Reshaping a minibinder against an AraC effector-binding domain

The target is an AraC effector-binding domain-containing protein from Gammaproteobacteria, and the binder is a 75-residue miniprotein. The structures and binding effects described here may be plausible, but all are computed and none is measured.

Target sequence: MKHRILELPAFDLVGMEFKPASDGSIRALWQRFLPQAPQLANRTDAQVLYGLCTHDERGEFRYIAGAQVSPAEVPPGMLQIRVPAQKYAVFVHRGTVDEMPDSFQRIYSELLALRGLEPRQAPAFERYDEHFKGPDDPASEVELYIPVY

Starting design: MDDLEEFRRRLRRRRRGGFMSQEEFRELYDVLREMMREVEREAPNMSPEERRRIMTELRPALMILFLRYYYFNPQ

The two are predicted to dock like this:
């Protein structure tokens, strides 16, 4: 699994937070969010979606399905969250979304150390573009942005 | 830290065929969260670097566990 280094400025996402009790699965969250993504008037890239992997102030894991926006009013039922300016190691997951946790595990437990990269506590994210062919297509590609020093 | 290594052993013993029950997920998730809370309690007795190093291990582990359960289960 190859990687590239990329520095990004801070950017804003608008989207929906995963609610385990009501959604039941991350796929159900995406089914809830996807029909609404094209309706976001301030969306800055119509071909890109994000799965943000972050934590709350208590240390609980949070997952947010979202789209990049210019700042504007947040639609009802959605939230806005700022992703800080950050350096990333960008890896490409090739496979189904069910296999994506295996890619994250390999990155964090093996690849970062082998390549002299130290992970940061800033949010990680999944970036879905035109190379994503659906959650069950083994030819799908998803970029995994890992915050590093 | 022996607790993190014990968690990794428990995860290996429980993961078979990729399936994880809600009970198994909750148990492992709660173990990781307790480790994180313990680090918070011990923070005054740790260097900032040591605290950062431990949390840099625990946060990805929590993320990966969460994603394994909710991407794969409960479909």
């Amino acid at each position: 699994m190859k990687h590239r280094i990329l520095e990004l400025p801070a950017f804003d996402l608008v989207g929906m937070e995963f609610k385990p009790a009501s959604d039941g699965s991350i796929r159900a969250l995406w089914q809830r969010f996807l029909p609404q993504a094209p309706q976001l008037a301030n969306r800055t890239d119509a071909q890109v979606l994000y799965g943000l992997c972050t934590h709350d102030e208590r240390g609980e894991f949070r997952y947010i399905a979202g789209a990049q926006v210019s700042p504007a009013e947040v639609p009802p039922g959605m939230l806005q969250i700022r992703v800080p300016a950050q350096k990333y190691a960008v890896f490409v997951h090739r496979g189904t979304v069910d296999e994506m946790p295996d890619s994250f595990q390999r990155i964090y437990s093996e690849l970062l150390a082998l390549r002299g990269l130290e992970p940061r506590q800033a949010p990680a994210f999944e970036r879905y573009d035109e190379h994503f062919k659906g959650p069950d297509d083994p030819a799908s590609e998803v970029e995994l942005y890992i915050p590093v020093y | 830290m022996d607790d993190l290594e014990e968690f990794r052993r428990r995860l290996r013993r429980r993961r078979r065929g990729g399936f994880m029950s809600q009970e198994e997920f909750r148990e492992l998730y709660d173990v990781l969260r307790e480790m994180m809370r313990e680090v918070e309690r011990e923070a005054p007795n740790m260097s900032p670097e040591e605290r950062r190093r431990i949390m840099t291990e625990l946060r990805p582990a929590l993320m990966i566990l969460f994603l394994r359960y909710y991407y794969f289960n409960p479909q």

The binder rests mainly on its third helix. Its M63, I64 and L67 cover a hydrophobic surface around the target's F61, F104 and Y108, while its Y70 and Y71 lie against the target's I26. From the second helix, Y29 and R33 reach the target's E60.

1. R33K/F72L is a predicted loss for binding relative to the starting design. Lysine keeps the salt bridge to the target's E60 but lacks arginine's hydrogen bond to the R58 backbone and its packing on G59 and E60. Leucine, like phenylalanine, touches the target's D98. Either replacement could be responsible, and both are dropped.

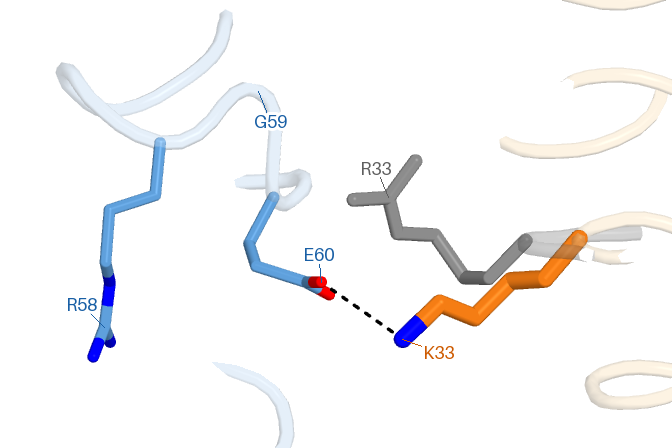
R33K near the target's R58, G59 and E60, with the old side chain gray, the new one orange and target residues blue. In every panel, a dashed line is a polar contact in that particular model; the discussion ignores those that don't recur across predictions.

2. With R59S/R68Y, the binder is predicted to bind less readily. The short serine loses the target's H55 and only grazes Q121. Tyrosine trades arginine's salt bridge with the target's D102 for a hydrogen bond and packs along P101, D102 and Q105. The starting design stays.

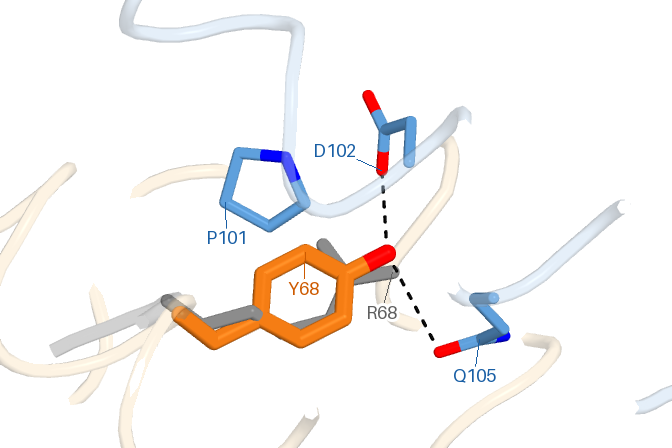
R68Y beside the target's P101, D102 and Q105.

3. R8W/R51Y/P60N leaves a stronger predicted binder and becomes the best design so far. Where arginine made no lasting contact, tryptophan lies on the target's Q105 and S109, bringing the first helix into the interface. Position 51 still has no stable partner. Asparagine touches the target's Y108 as proline did, and may suit a helix better. The three share the credit.

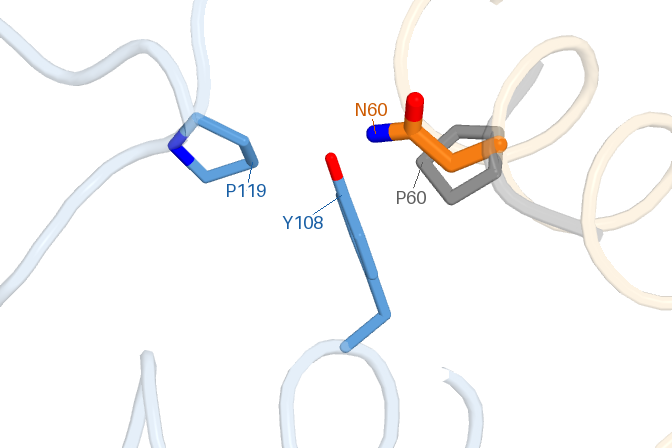
P60N near the target's Y108 and P119.

4. R68Y alone is a predicted gain and is carried forward. The ring again spreads over the target's P101, D102 and Q105, apparently making up for the lost salt bridge. The binder's R16 also pairs with the target's E99, and its G17 backbone bonds to D102. The loss in round 2 may therefore reflect R59S or the different background.

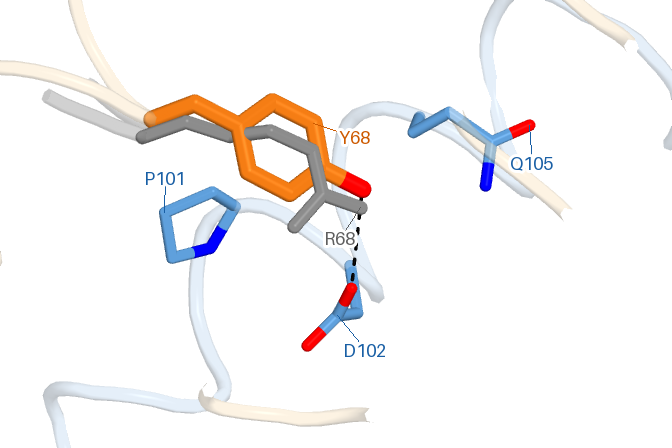
R68Y with the target's P101, D102 and Q105.

5. After R52M/R59T/Y71W, the binder is expected to bind about as before, so none is kept. Methionine gives up a salt bridge to the target's E118 and a hydrogen bond to Y149, while threonine only brushes Q121. Tryptophan loses tyrosine's hydrogen bonds to the target's Y63, E126 and Y128 but still packs on I26 and V97, and its backbone bonds to R27. These contacts do not explain why so little changes.

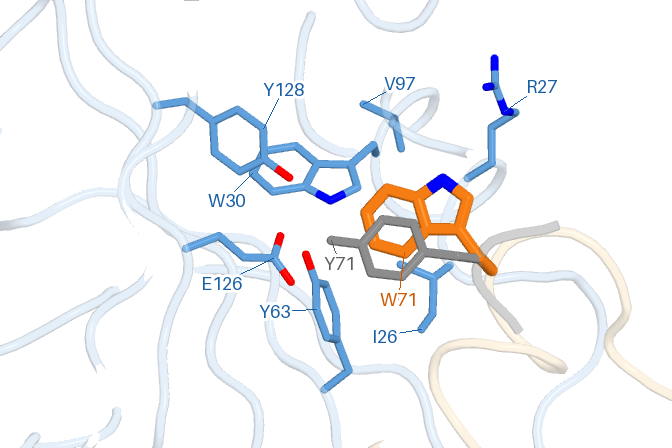
Y71W among the target's I26, R27, Y63, V97, E126 and Y128.

6. R16H/R59K/N60Y makes a weaker predicted binder and is set aside. Lysine adds hydrogen bonds to the target's H55 and Q121, and tyrosine extends past Y108 to P119 and R120. Histidine, however, loses the salt bridge to the target's E99, which may outweigh those additions.

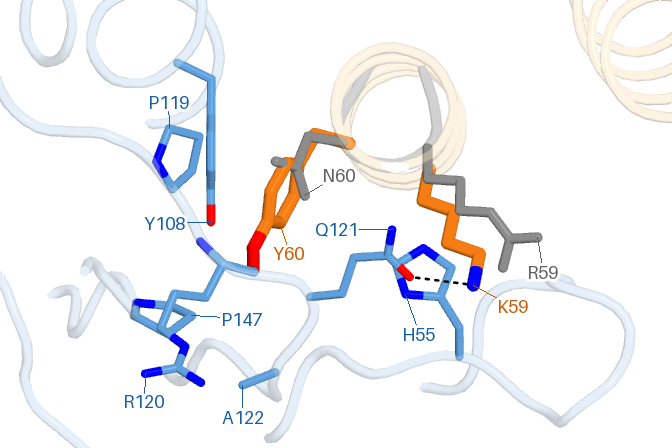
N60Y and R59K near the target's H55, Y108, P119, R120 and Q121.

7. L67F is a large predicted loss. Phenylalanine keeps leucine's contacts with the target's F61, P101 and F104 and adds C53, but the binder's Y71 loses its packing on E126 and its hydrogen bond to Y128. The rigid ring is probably too bulky here, so leucine stays.

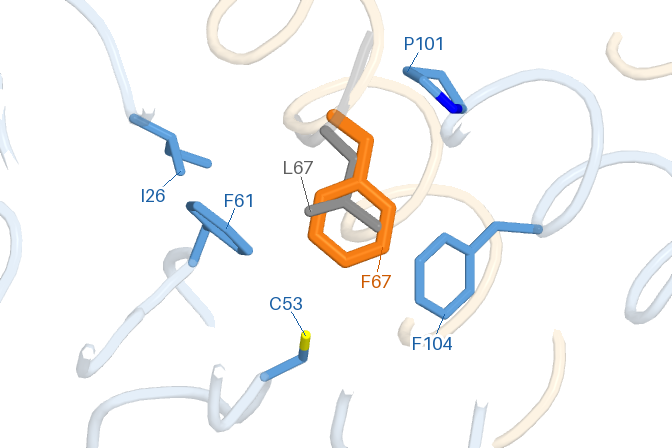
L67F among the target's I26, C53, F61, P101 and F104.

8. With R52A/I64D/Y68V, the binder is predicted to bind far less readily, and its placement becomes uncertain. Alanine cannot pair with the target's E118, and valine lacks the ring and hydroxyl that met P101 and D102. Aspartate puts a charge where isoleucine covered the target's F104 and Y108, which is likely costly, though its share is unknown. All are dropped.

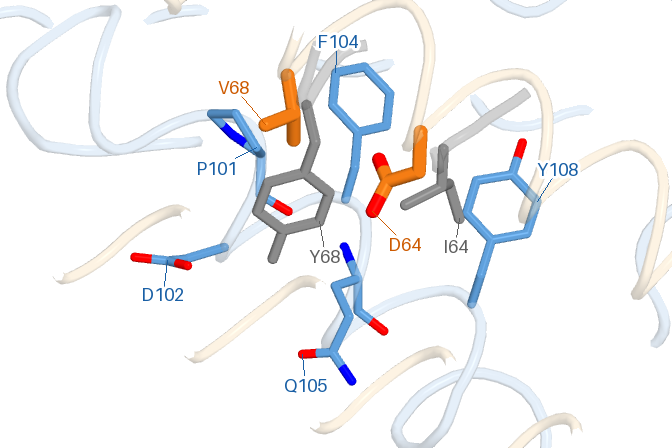
I64D and Y68V near the target's P101, D102, F104, Q105 and Y108.

9. N60M/I64L/L67F leaves a much weaker predicted binder, seated differently, and is not kept. Methionine still touches the target's Y108, but leucine 64 retains only F104, and phenylalanine 67 moves over to I26 and Y63. L67F is harmful alone, so this says little about the other two.

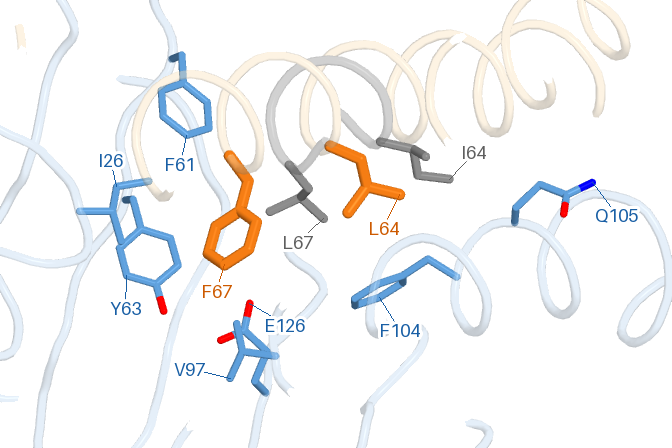
L67F and I64L near the target's I26, F61, Y63, F104 and Q105.

10. Y70L is a large predicted loss. Leucine touches the target's F18, I26 and Y63 but loses P20 and the backbone-to-backbone hydrogen bond with I26. The binder shifts, and its W8 leaves the target's Q105 and S109. Tyrosine stays, its flat ring apparently helping to position the whole binder.

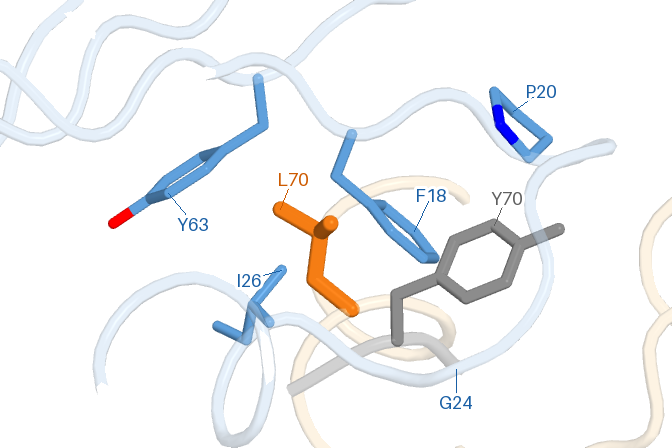
Y70L near the target's F18, P20, I26 and Y63.

11. With R16M/F66L, the binder is expected to bind far less readily, and both are dropped. Uncharged methionine keeps none of arginine's contacts with the target's E99 and D102, and the binder's neighbouring G17 loses its hydrogen bond. Leucine still touches the target's F61. The detached loop is a plausible cause, though F66L may contribute.

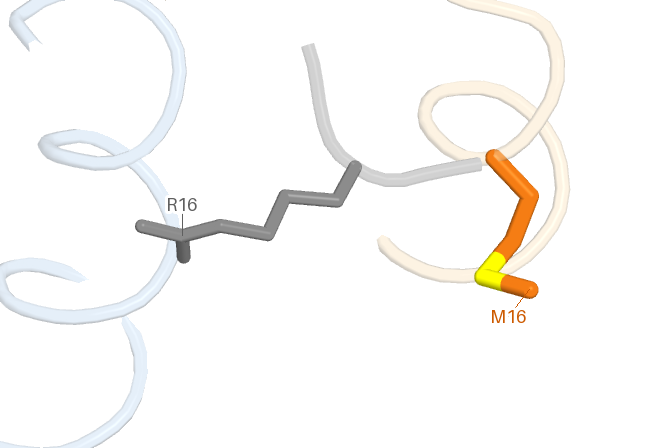
R16M, with the old binder laid onto the new pose and no target residue close enough to draw.

12. I64V/N73P yields a stronger predicted binder and becomes the best design so far. The smaller valine keeps isoleucine's contacts with the target's F104, Q105 and Y108, and the binder's W8 now reaches Y108 too. Proline touches the target's S25 as asparagine did and may stiffen the tail, where the binder's Y71 gains a backbone hydrogen bond with the target's R27. Either replacement could account for the gain.

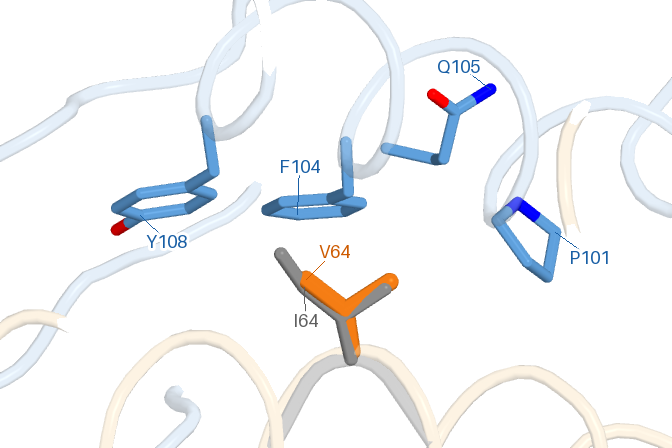
I64V beside the target's P101, F104, Q105 and Y108.

13. V64Q/Y71H/F72Y is a large predicted loss and is discarded. Polar glutamine leaves the target's F104 and Y108, histidine lacks tyrosine's hydrogen bonds to E126 and Y128, and the binder shifts. Tyrosine 72 adds a hydrogen bond to the target's D98 backbone, evidently too little to compensate.

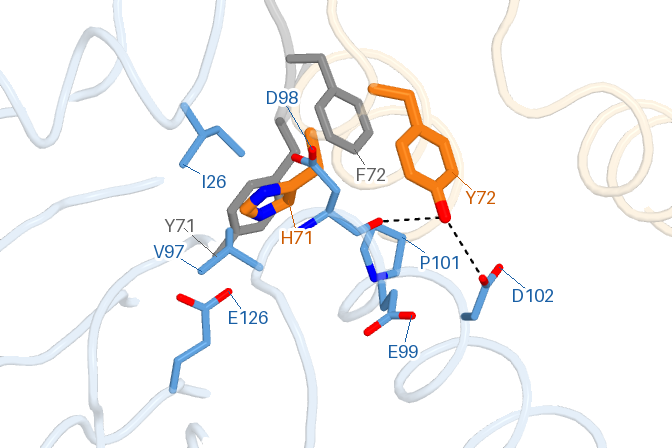
Y71H and F72Y near the target's I26, V97, D98, P101 and E126.

14. With W8R/R16A, the binder is predicted to bind far less readily. Arginine 8 keeps the target's S109 but loses Q105 and Y108, and alanine cannot form the salt bridge to E99. Both losses probably loosen the hold on this target helix, so W8 and R16 stay.

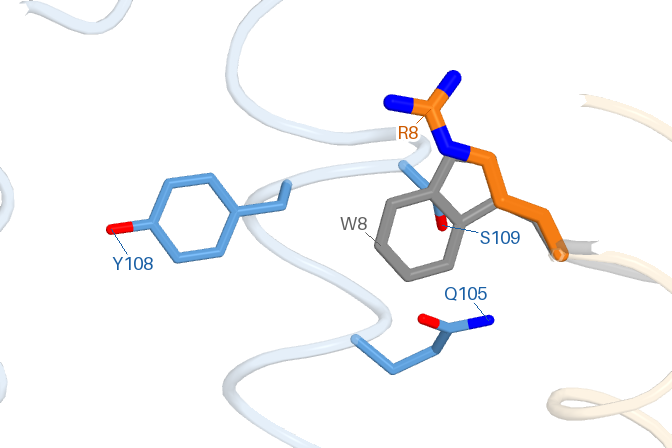
W8R near the target's Q105, Y108 and S109.

15. F66Y leaves a roughly equal predicted binder and is not adopted. Either ring packs on the target's P20 and F61, and the added hydroxyl finds no hydrogen-bond partner on the target.

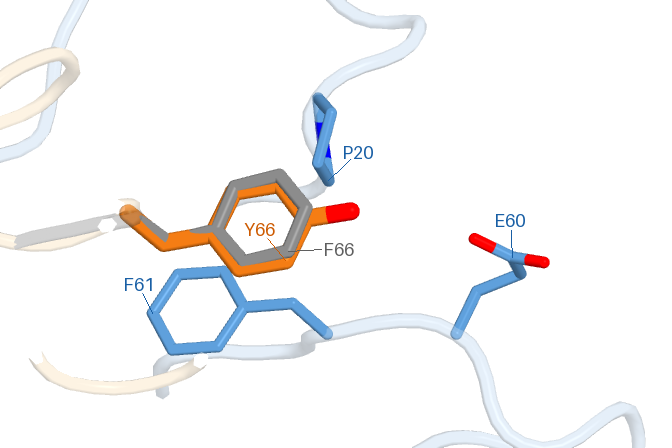
F66Y near the target's P20, E60 and F61.

16. R12E/R53K/F72W is a predicted loss and is dropped. Position 12 remains marginal, lysine packs on the target's E118, and tryptophan adds a hydrogen bond to the D98 backbone. However, the binder's R16 lets go of the target's E99 and D102, perhaps distracted by the new glutamate a helical turn away.

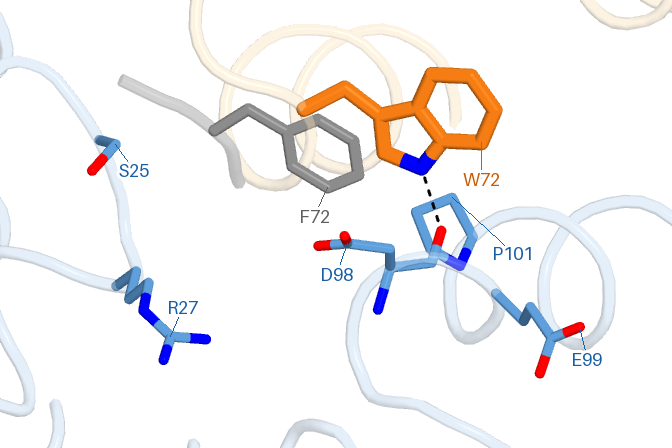
F72W near the target's S25, R27, D98, E99 and P101.

The best design overall comes from round 12 and carries R8W/R51Y/P60N/I64V/R68Y/N73P. Its modelled interface is confident, and its predicted binding is far better than at the start.

Final design: MDDLEEFWRRLRRRRRGGFMSQEEFRELYDVLREMMREVEREAPNMSPEEYRRIMTELRNALMVLFLYYYYFPPQ

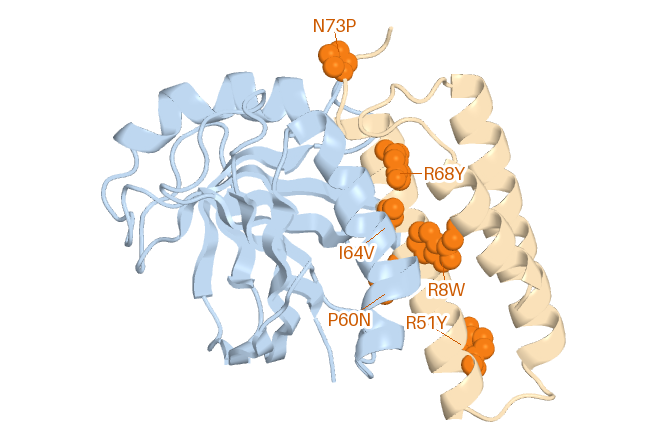
The final complex, with the target pale blue, the binder pale orange and side chains that differ from the start as orange spheres.

The predictions favor a third helix with modest hydrophobic side chains at its centre: valine at 64 and leucine at 67, against the target's F104. Around them they favor aromatic rings: Y68 over the target's P101 and D102, Y70 on F18 and P20, Y71 reaching E126 and Y128, and phenylalanine or tyrosine at 66. Tryptophan at 71 appears tolerable, at least in combination. Beyond that helix, the best design places W8 on the target's Q105, Y108 and S109, and R16 beside the acidic E99 and D102, although neither is tested alone.

The clearest things to avoid, by these predictions, are phenylalanine at 67 and leucine at 70. Designs with a polar or charged side chain at 64, or without arginine at 16, also fare poorly, though always alongside other replacements. Added contacts seem to help only when the existing ones stay in place.